Antibody Fv design against anti-sigma F factor

The target, bacterial anti-sigma F factor: MNQVEIRFSALLSNEAFARTAIAAFCAQLNPSMEELVEIKTLVSEAVSNAIIHGYKMDGSRDVYVNANITNKMVEIVVQDYGVGIEDIELAMQPNFSSLKNKEHSGMGFTIMQTLADDLQIRSVYGLGTKVIIKKKLMPVELEEVM

The starting antibody Fv: VH: QVQLQESGPGLVKPSETLSLTCTVSGFSVSDYHQHWVRQAPGKGLEWLGVITDLGATAYNTPFTSRLTISVDTSKNQFSLKLSSVTAADTAVYYCARSEDQFFDHWGQGTLVTVSS VL: EIVLTQSPDFQSVTPKEKVTITCRASQSVFPMLHWYQQKPDQSPKLLIKHASTLESGIPSRFSGSGSGTDFTLTINSLEAEDAATYYCQQSDVDPWTFGQGTKLEIK

Modelled complex:
């Protein structure tokens, strides 16, 4: 099992760092460019949720990202200890963030559900949120053999 | 000075409801997360549950059907009710607070014995 | 549920000795691993928070280390008043859990 853990301040500038770092870690599996873009999108949405919704932009707080690789499965965990989510089932509904842009309207769970092979949200309102993303990566050479 | 103090009956009959109150001073009960932890005689510590500073509750799995934690901000208190008790619920019960995911202050503990 | 396994369960030690207590988690909980001391007939007392941060008012002979699944509490020069039971606790995953405890006796 190959693993990385990163911790960074809840500043929006660190979202770009986090998605780049995790994508570089996943690049070891020789994924397609489309898969790398999907990984970057998943990390960006989860980290943005931690910074904006979890911590309300309190840059003195920390976001934790863990990624591990087992065979061709990548698991990415984004953890915050911010306000959490009062009603996870409501927040997960496709039309929950039907207004405005993502920065001010929703948590992007619909996008994450679309891109991930499995998505779990664990939260207690007041104690924080853990986002668990699983994604299978297909080797490019396997794709061509067919 | 931050203090937490448990109060309630020390003896409860089987099948009845165990009810405890934690009175806090030196802070507002609504500004921190409030927990109940118990310790059976000669045994280790067991987390029962929390009521968060936002009013949400979370309970340890064995207790989800029997445990209620609530807060009374006007009295600066929070409480525990554990229904359908048995002898296995005999323990020292502690209230404790947390802000940053650890218990920084604990009450003195109160022994509750479940016996006929 | 995360299981925390402490080692040893019990240890009899001489004053001034260095004592090491370990806590192993069934999955990663870093940095949300904390250590408590409980003396007989007293409530638990926080020693170490976030794996390695010493709580205010705790003597510097106590230290914590570790990451991921493996954590250590160290007492560098044991004092007689350190006779107690020590617990690790994780708050990374609901439900929050404690280790089974490590009892230290002096002599």
């Amino acid at each position: 099992m190959n693993q990385v853990e990163i911790r960074f301040s809840a500043l929006l500038s660190n979202e770009a760092f986090a998605r780049t770092a995790i994508a570089a870690f996943c690049a070891q599996l020789n994924p397609s460019m489309e898969e790398l873009v999907e990984i970057k999108t998943l990390v960006s949405e989860a980290v943005s949720n931690a910074i904006i919704h979890g911590y309300k932009m309190d840059g003195s707080r920390d976001v934790y990202v863990n990624a591990n690789i087992t065979n061709k499965m990548v698991e990415i965990v984004v953890q915050d200890y911010g306000v959490g989510i009062e009603d996870i089932e409501l927040a997960m509904q496709p039309n929950f963030s039907s207004l405005k842009n993502k920065e001010h309207s929703g948590m992007g769970f619909t996008i994450m559900q679309t891109l991930a092979d499995d998505l779990q949200i664990r939260s207690v309102y007041g104690l924080g949120t853990k986002v668990i993303i699983k994604k299978k990566l297909m080797p490019v050479e396997l794709e061509e053999v067919m | 000075q931050v203090q937490l103090q448990e109060s309630g009956p020390g003896l409860v009959k089987p099948s009845e409801t165990l009810s405890l109150t934690c009175t806090v001073s030196g802070f507002s009960v609504s500004d921190y997360h409030q927990h109940w932890v118990r310790q059976a005689p000669g045994k280790g510590l067991e987390w029962l549950g929390v009521i968060t500073d936002l009013g949400a509750t979370a309970y340890n799995t064995p207790f989800t059907s029997r445990l209620t934690i609530s807060v009374d901000t006007s009295k600066n208190q929070f409480s525990l009710k554990l229904s359908s008790v048995t002898a296995a619920d005999t323990a020292v019960y502690y209230c404790a607070r947390s802000e940053d995911q650890f218990f920084d202050h604990w009450g003195q503990g109160t022994l509750v014995t479940v016996s006929s | 549920e995360i299981v925390l396994t402490q080692s040893p369960d019990f240890q009899s030690v001489t004053p001034k000795e260095k004592v090491t207590i370990t806590c192993r988690a069934s999955q990663s909980v870093f940095p949300m691993l904390h250590w408590y001391q409980q003396k007989p007939d007293q409530s638990p007392k926080l020693l170490i928070k976030h794996a390695s941060t010493l709580e205010s008012g705790i003597p510097s002979r106590f230290s914590g280390s570790g990451s991921g699944t493996d954590f250590t509490l160290t007492i560098n020069s044991l004092e007689a008043e350190d006779a107690a039971t020590y617990y690790c606790q994780q708050s990374d995953v609901d439900p929050w859990t404690f280790g089974q405890g490590t009892k230290l006796e002096i002599k």

Numbering is sequential along each chain and follows no antibody scheme. Binder residues are labeled heavy or light, and unlabeled residues belong to the target. All structures and binding outcomes here are computed predictions, and none is an experimental measurement.

The site spans several target strands and their adjoining loops. Heavy H33, T52, L54, A56 and A58 gather around the stretch from V124 to L127, which light D94 and W96 also reach. Target Y81 meets heavy Q101, light M32 and light D92, the last of which also pairs with K130. Light P31 rests on Y64.

1. Heavy L54K, in CDR-H2, is predicted to strengthen binding and becomes the current lead. The lysine lies against V83, Y125 and G126 just as the leucine does, while light W96 loses its contact with L127. The contacts do not explain the gain, though lysine may suit a partly exposed position by packing with its carbon chain and leaving its charge in water.

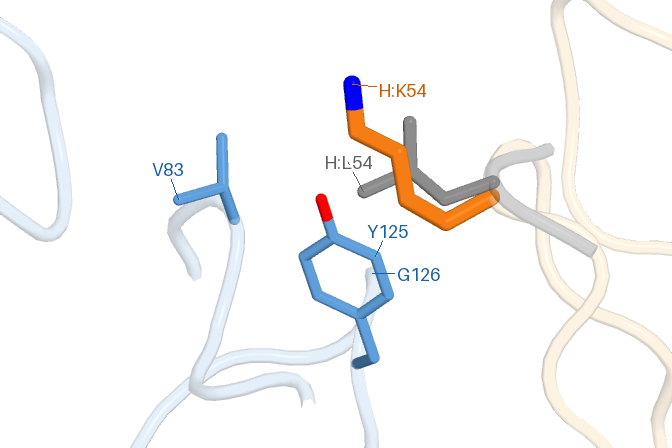
Heavy L54K beside target V83, Y125 and G126, with the old side chain gray, the new one orange and target residues blue. Only one of the repeated predictions is pictured each time, with dashes for its possible hydrogen bonds; the text follows the consensus of the predictions, so the two can differ.

2. Heavy T52L with light S28L is far inferior by the score. In the current lead, heavy T52 hydrogen-bonds to the Y125 backbone and sits against Y125 and L127, while light S28 hydrogen-bonds to E5. The candidate cannot be placed reliably on the target. Leucine can make neither side-chain bond, which is a plausible cause, but the two substitutions cannot be judged separately.

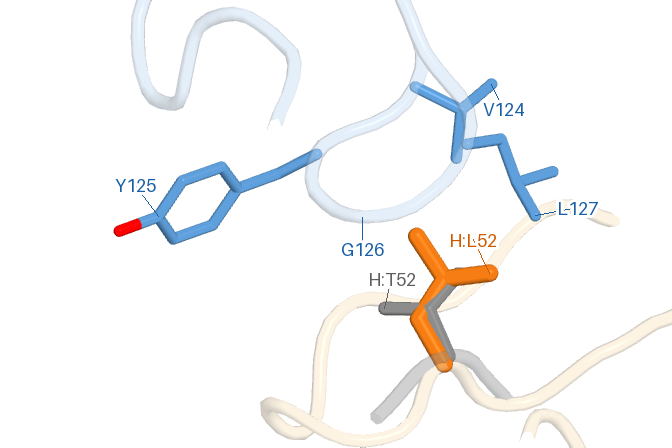
Heavy T52L, laid onto the earlier design's pose, with target V124, Y125, G126 and L127.

3. With light D94P, in CDR-L3, predicted affinity rises, and the substitution is carried forward. The aspartate only grazes V124, and the proline grazes both V124 and L127. A nonpolar ring may suit these aliphatic neighbors or steady the loop, but such faint contacts leave the reason uncertain.

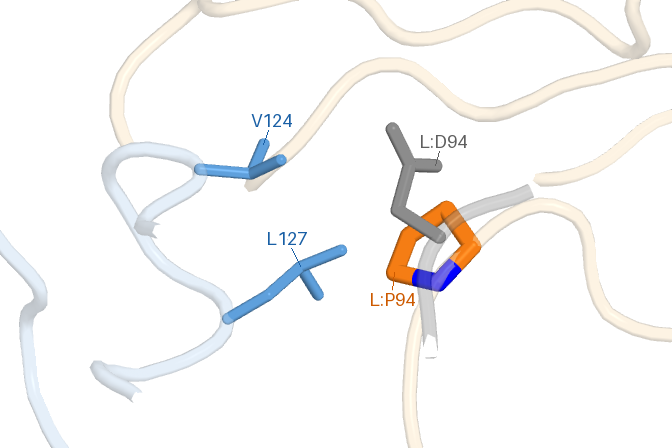
Light D94P with target V124 and L127.

4. Heavy D104M with light M32L is computed to be unfavorable. Heavy position 104 has no lasting target contact in either form, and light L32 keeps the methionine's packing against Y81. Elsewhere, light F30, V93 and P94 settle against E5, R122 and V124 respectively, but light D92 loses its hydrogen bond to Y81. That loss may outweigh the added packing, although it cannot be assigned to either substitution.

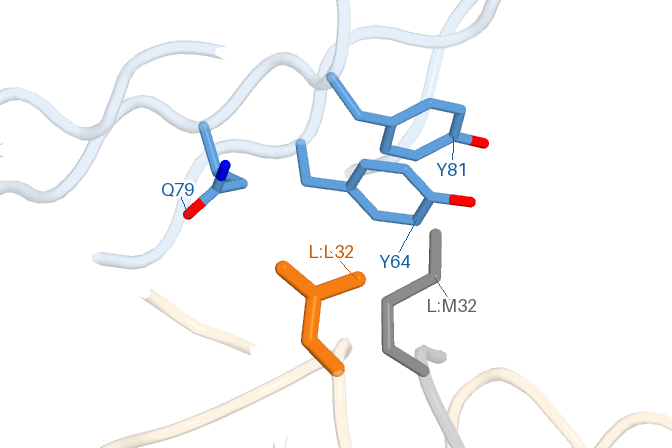
Light M32L with target Y64, Q79 and Y81.

5. Light S52T leaves predicted binding essentially unchanged, and the current lead stands. Neither serine nor threonine holds a target contact from this CDR-L2 position, so the added methyl group probably has nothing to act on.

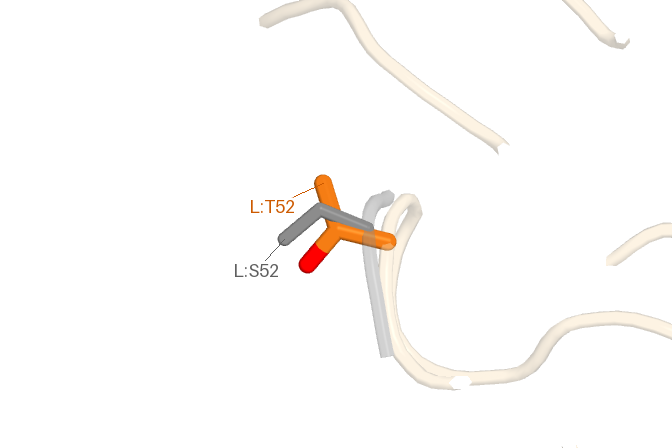
Light S52T, with no target residue near enough to draw.

6. Heavy H33Q, in CDR-H1, is predicted to weaken binding greatly. The histidine hydrogen-bonds to the G126 backbone and lies against G126 and L127, whereas the glutamine keeps only the L127 contact. Glycine leaves its backbone accessible, and a flat, rigid ring seems able to cover it and bond to it in a way that a flexible amide does not.

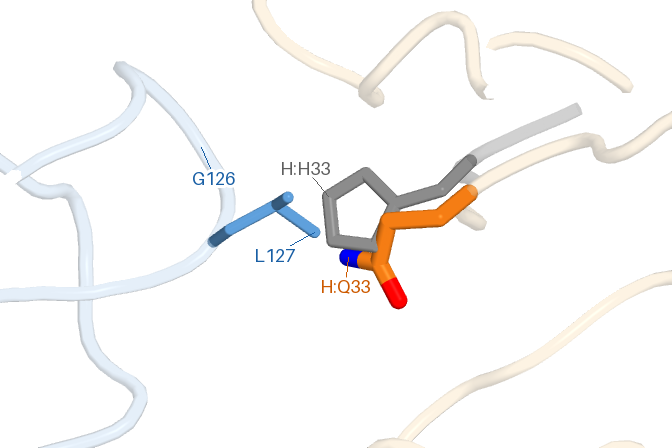
Heavy H33Q with target G126 and L127.

7. Heavy S30G is computed to be roughly neutral and is not kept. Although it shares CDR-H1 with heavy H33, this position makes no persistent contact with the target before or after the substitution.

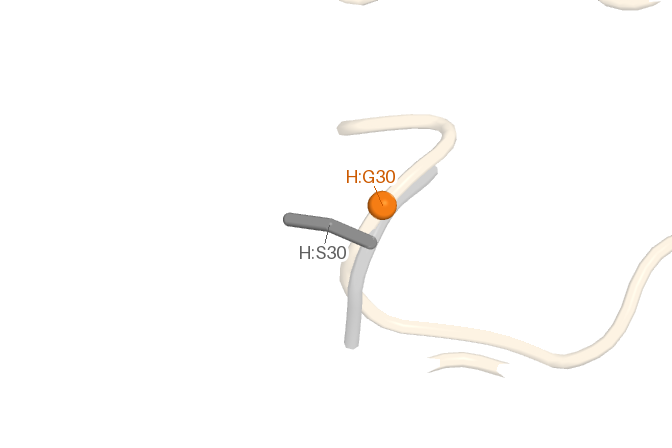
Heavy S30G, with no target residue close enough to show.

8. Light S28K is about level with the current lead by the score, so the serine stays. Its hydrogen bond to E5 gives way to a lysine salt bridge with E5 and a hydrogen bond to Q3. The cost of ordering and partly desolvating a long charged side chain may cancel what these interactions offer.

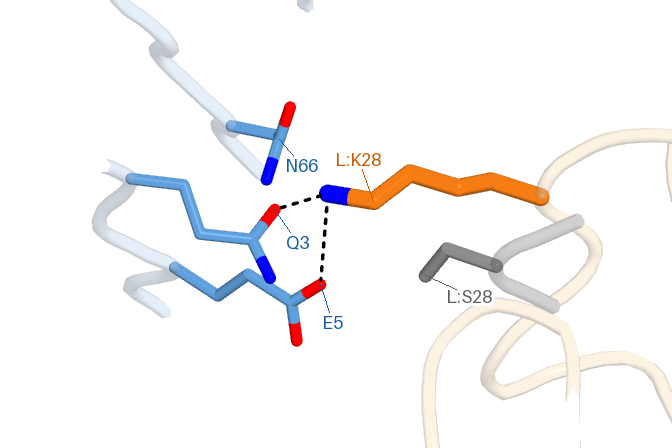
Light S28K with target Q3, E5 and N66.

9. With heavy D53N and heavy A56K together, predicted binding is reduced. Heavy position 53 just brushes G126 in both forms, and the lysine lies on Y125 as the alanine does. The changes appear farther away: heavy A58 leaves V124, and light D92 loses its bond to Y81. New contacts form from heavy Q101 to L127 and light F30 to E5, along with a hydrogen bond from light H50 to Y64. The bulkier lysine may shift the Fv on the site, but this pair does not isolate it.

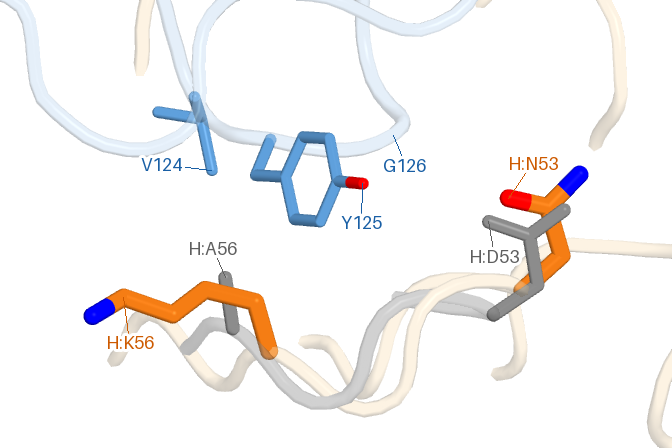
Heavy A56K and heavy D53N with target V124, Y125 and G126.

10. Heavy T52A with heavy A56Y is computed to be strongly unfavorable. No dependable bound arrangement emerges, so only the old contacts offer guidance. Alanine removes the hydroxyl that bonds to the Y125 backbone, and tyrosine puts a large ring where a methyl group meets Y125. The missing bond, crowding or both could be responsible.

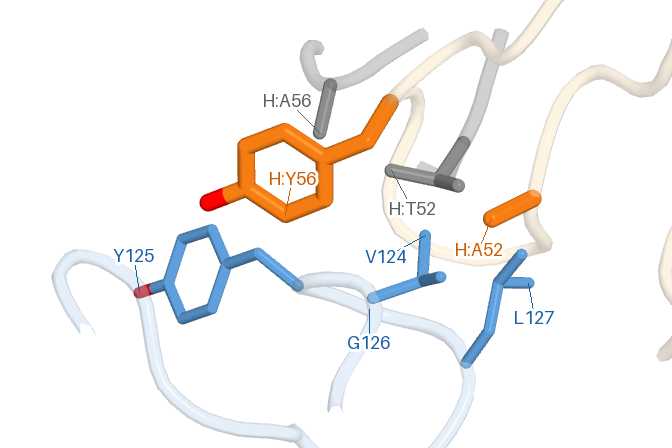
Heavy T52A and heavy A56Y with target V124, Y125, G126 and L127.

11. With heavy Q101V, in CDR-H3, predicted affinity falls sharply. The glutamine rests against Y81, whereas the valine only skims Y81 and L127. Heavy D100 picks up contact with Y81 and light F30 with E5, but heavy A58 leaves V124 and the bond from light D92 to Y81 disappears. A short, branched side chain appears unable to maintain the arrangement around this tyrosine, even though it is more hydrophobic.

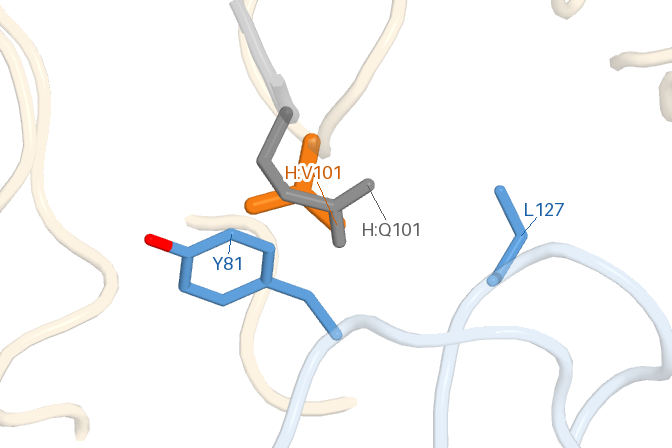
Heavy Q101V with target Y81 and L127.

12. Heavy H33Y with light D92N is predicted to weaken binding severely. The candidate's placement is too uncertain to read contacts from. Tyrosine may be too large for the histidine's place against G126 and L127, and asparagine lacks the charge that light D92 uses to pair with K130. Either could account for the result.

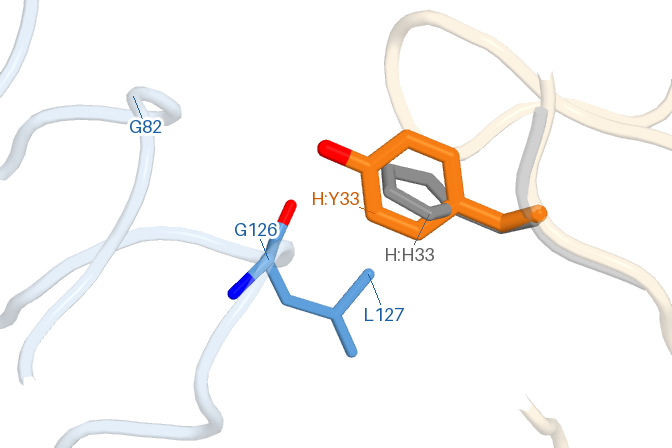
Heavy H33Y, laid onto the earlier design's pose, with target G82, G126 and L127.

13. Light D92Q alone is far inferior by the score. The glutamine still hydrogen-bonds to Y81, but the salt bridge with K130 is gone. This suggests that the negative charge matters and that the Y81 bond is not enough by itself, although the extra side-chain length may also contribute.

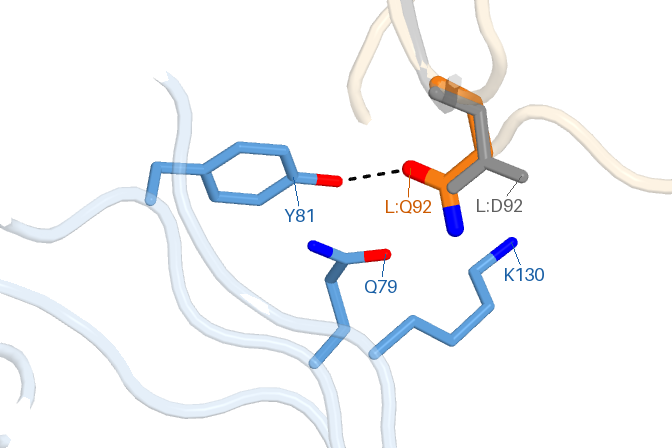
Light D92Q with target Q79, Y81 and K130.

14. With heavy A56G and light P31D, predicted binding is greatly improved, and this candidate becomes the current lead. The aspartate keeps the proline's packing on Y64, adds a hydrogen bond to it and forms a salt bridge with R7. Neighboring light F30 now lies against E5, Y64 and N66. The glycine, meanwhile, retains only a trace of the alanine's contact with Y125. The new polar contacts are an attractive explanation, but extra room or flexibility in CDR-H2 may also help, and neither substitution is tested alone.

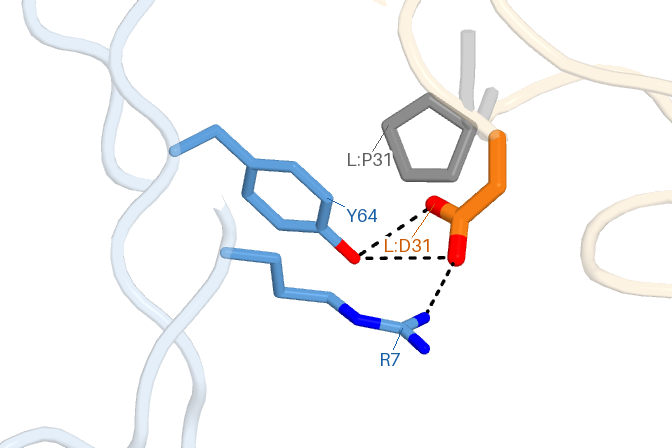
Light P31D with target R7 and Y64.

15. Heavy D53L with light P94D leaves predicted affinity about the same, and neither is adopted. The leucine gives up a marginal contact with G126. Light P94 packs against V124 and L127 in the current lead, while the restored aspartate keeps V124 and makes a backbone hydrogen bond to R122. Light F30 also gains contact with V65. These exchanges may balance, and the proline's earlier advantage seems to depend on its surroundings.

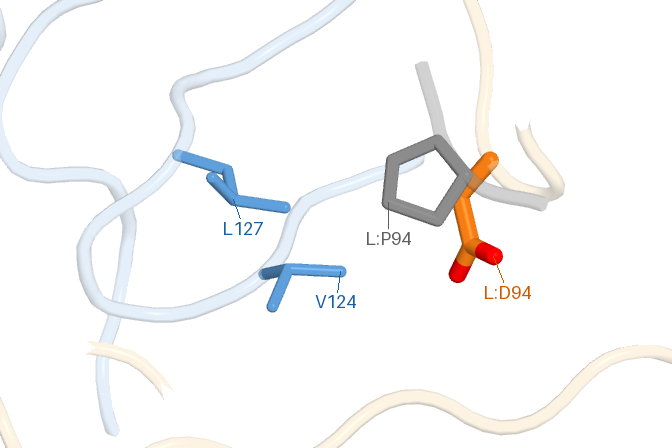
Light P94D with target V124 and L127.

16. For heavy D53N alone, predicted binding is effectively unchanged, and the current lead stands. Both side chains scarcely reach G126, so the charge here appears unimportant. This points toward heavy A56K as the liability in candidate 9, with the caution that the surrounding sequence now differs.

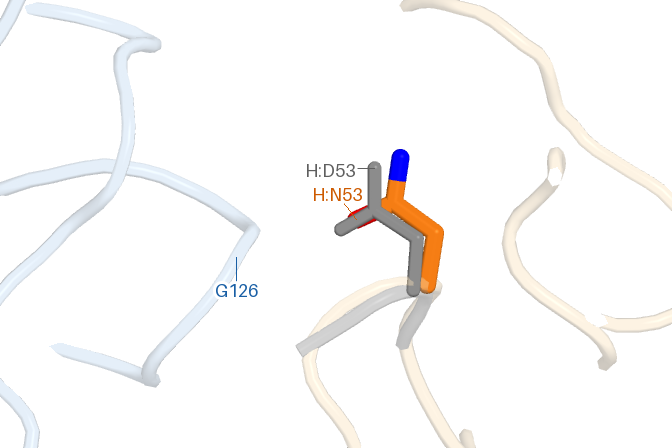
Heavy D53N with target G126.

The best design overall is candidate 14, which carries heavy L54K, heavy A56G, light P31D and light D94P. It is far superior to the starting Fv by the score, and its interface is predicted with confidence.

Its sequence: VH: QVQLQESGPGLVKPSETLSLTCTVSGFSVSDYHQHWVRQAPGKGLEWLGVITDKGGTAYNTPFTSRLTISVDTSKNQFSLKLSSVTAADTAVYYCARSEDQFFDHWGQGTLVTVSS VL: EIVLTQSPDFQSVTPKEKVTITCRASQSVFDMLHWYQQKPDQSPKLLIKHASTLESGIPSRFSGSGSGTDFTLTINSLEAEDAATYYCQQSDVPPWTFGQGTKLEIK

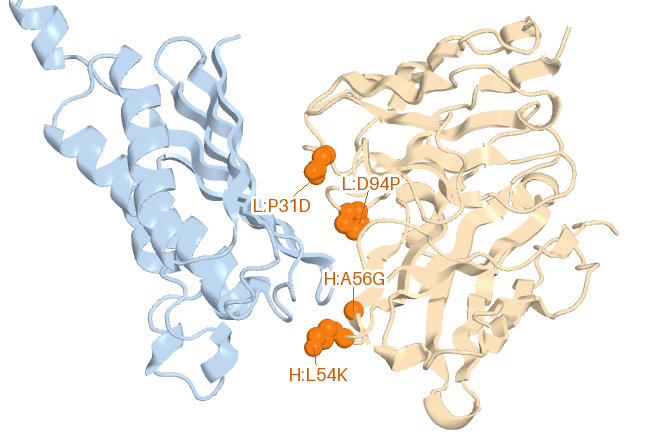
The whole final complex, with the target pale blue, the binder pale orange and side chains that differ from the start as orange spheres.

The predictions favor a binder that holds the backbone of the Y125 and G126 loop with compact polar side chains: histidine at heavy 33 and, on the evidence of paired substitutions only, threonine at heavy 52. Lysine is preferred to leucine at heavy 54, and heavy 56 appears best kept small. Heavy A58 and light P94 and W96 cover V124 and L127, though light 94 can also accommodate aspartate.

Across the rest of the site, the predictions favor acidic side chains facing the target's basic ones. Aspartate at light 92 joins K130 to Y81, and aspartate at light 31, favorable in company with heavy G56, similarly joins R7 to Y64. Glutamine at heavy 101 and methionine at light 32 support Y81, while light F30 lies across the strands near Y64.

The changes to avoid, by these predictions, are removing the charge at light 92, putting a short branched residue at heavy 101, giving up the hydrogen bonds of heavy 33 or 52, and probably adding bulk at heavy 56. The single substitutions tried at heavy 30 and 53 and at light 28 and 52 make little computed difference.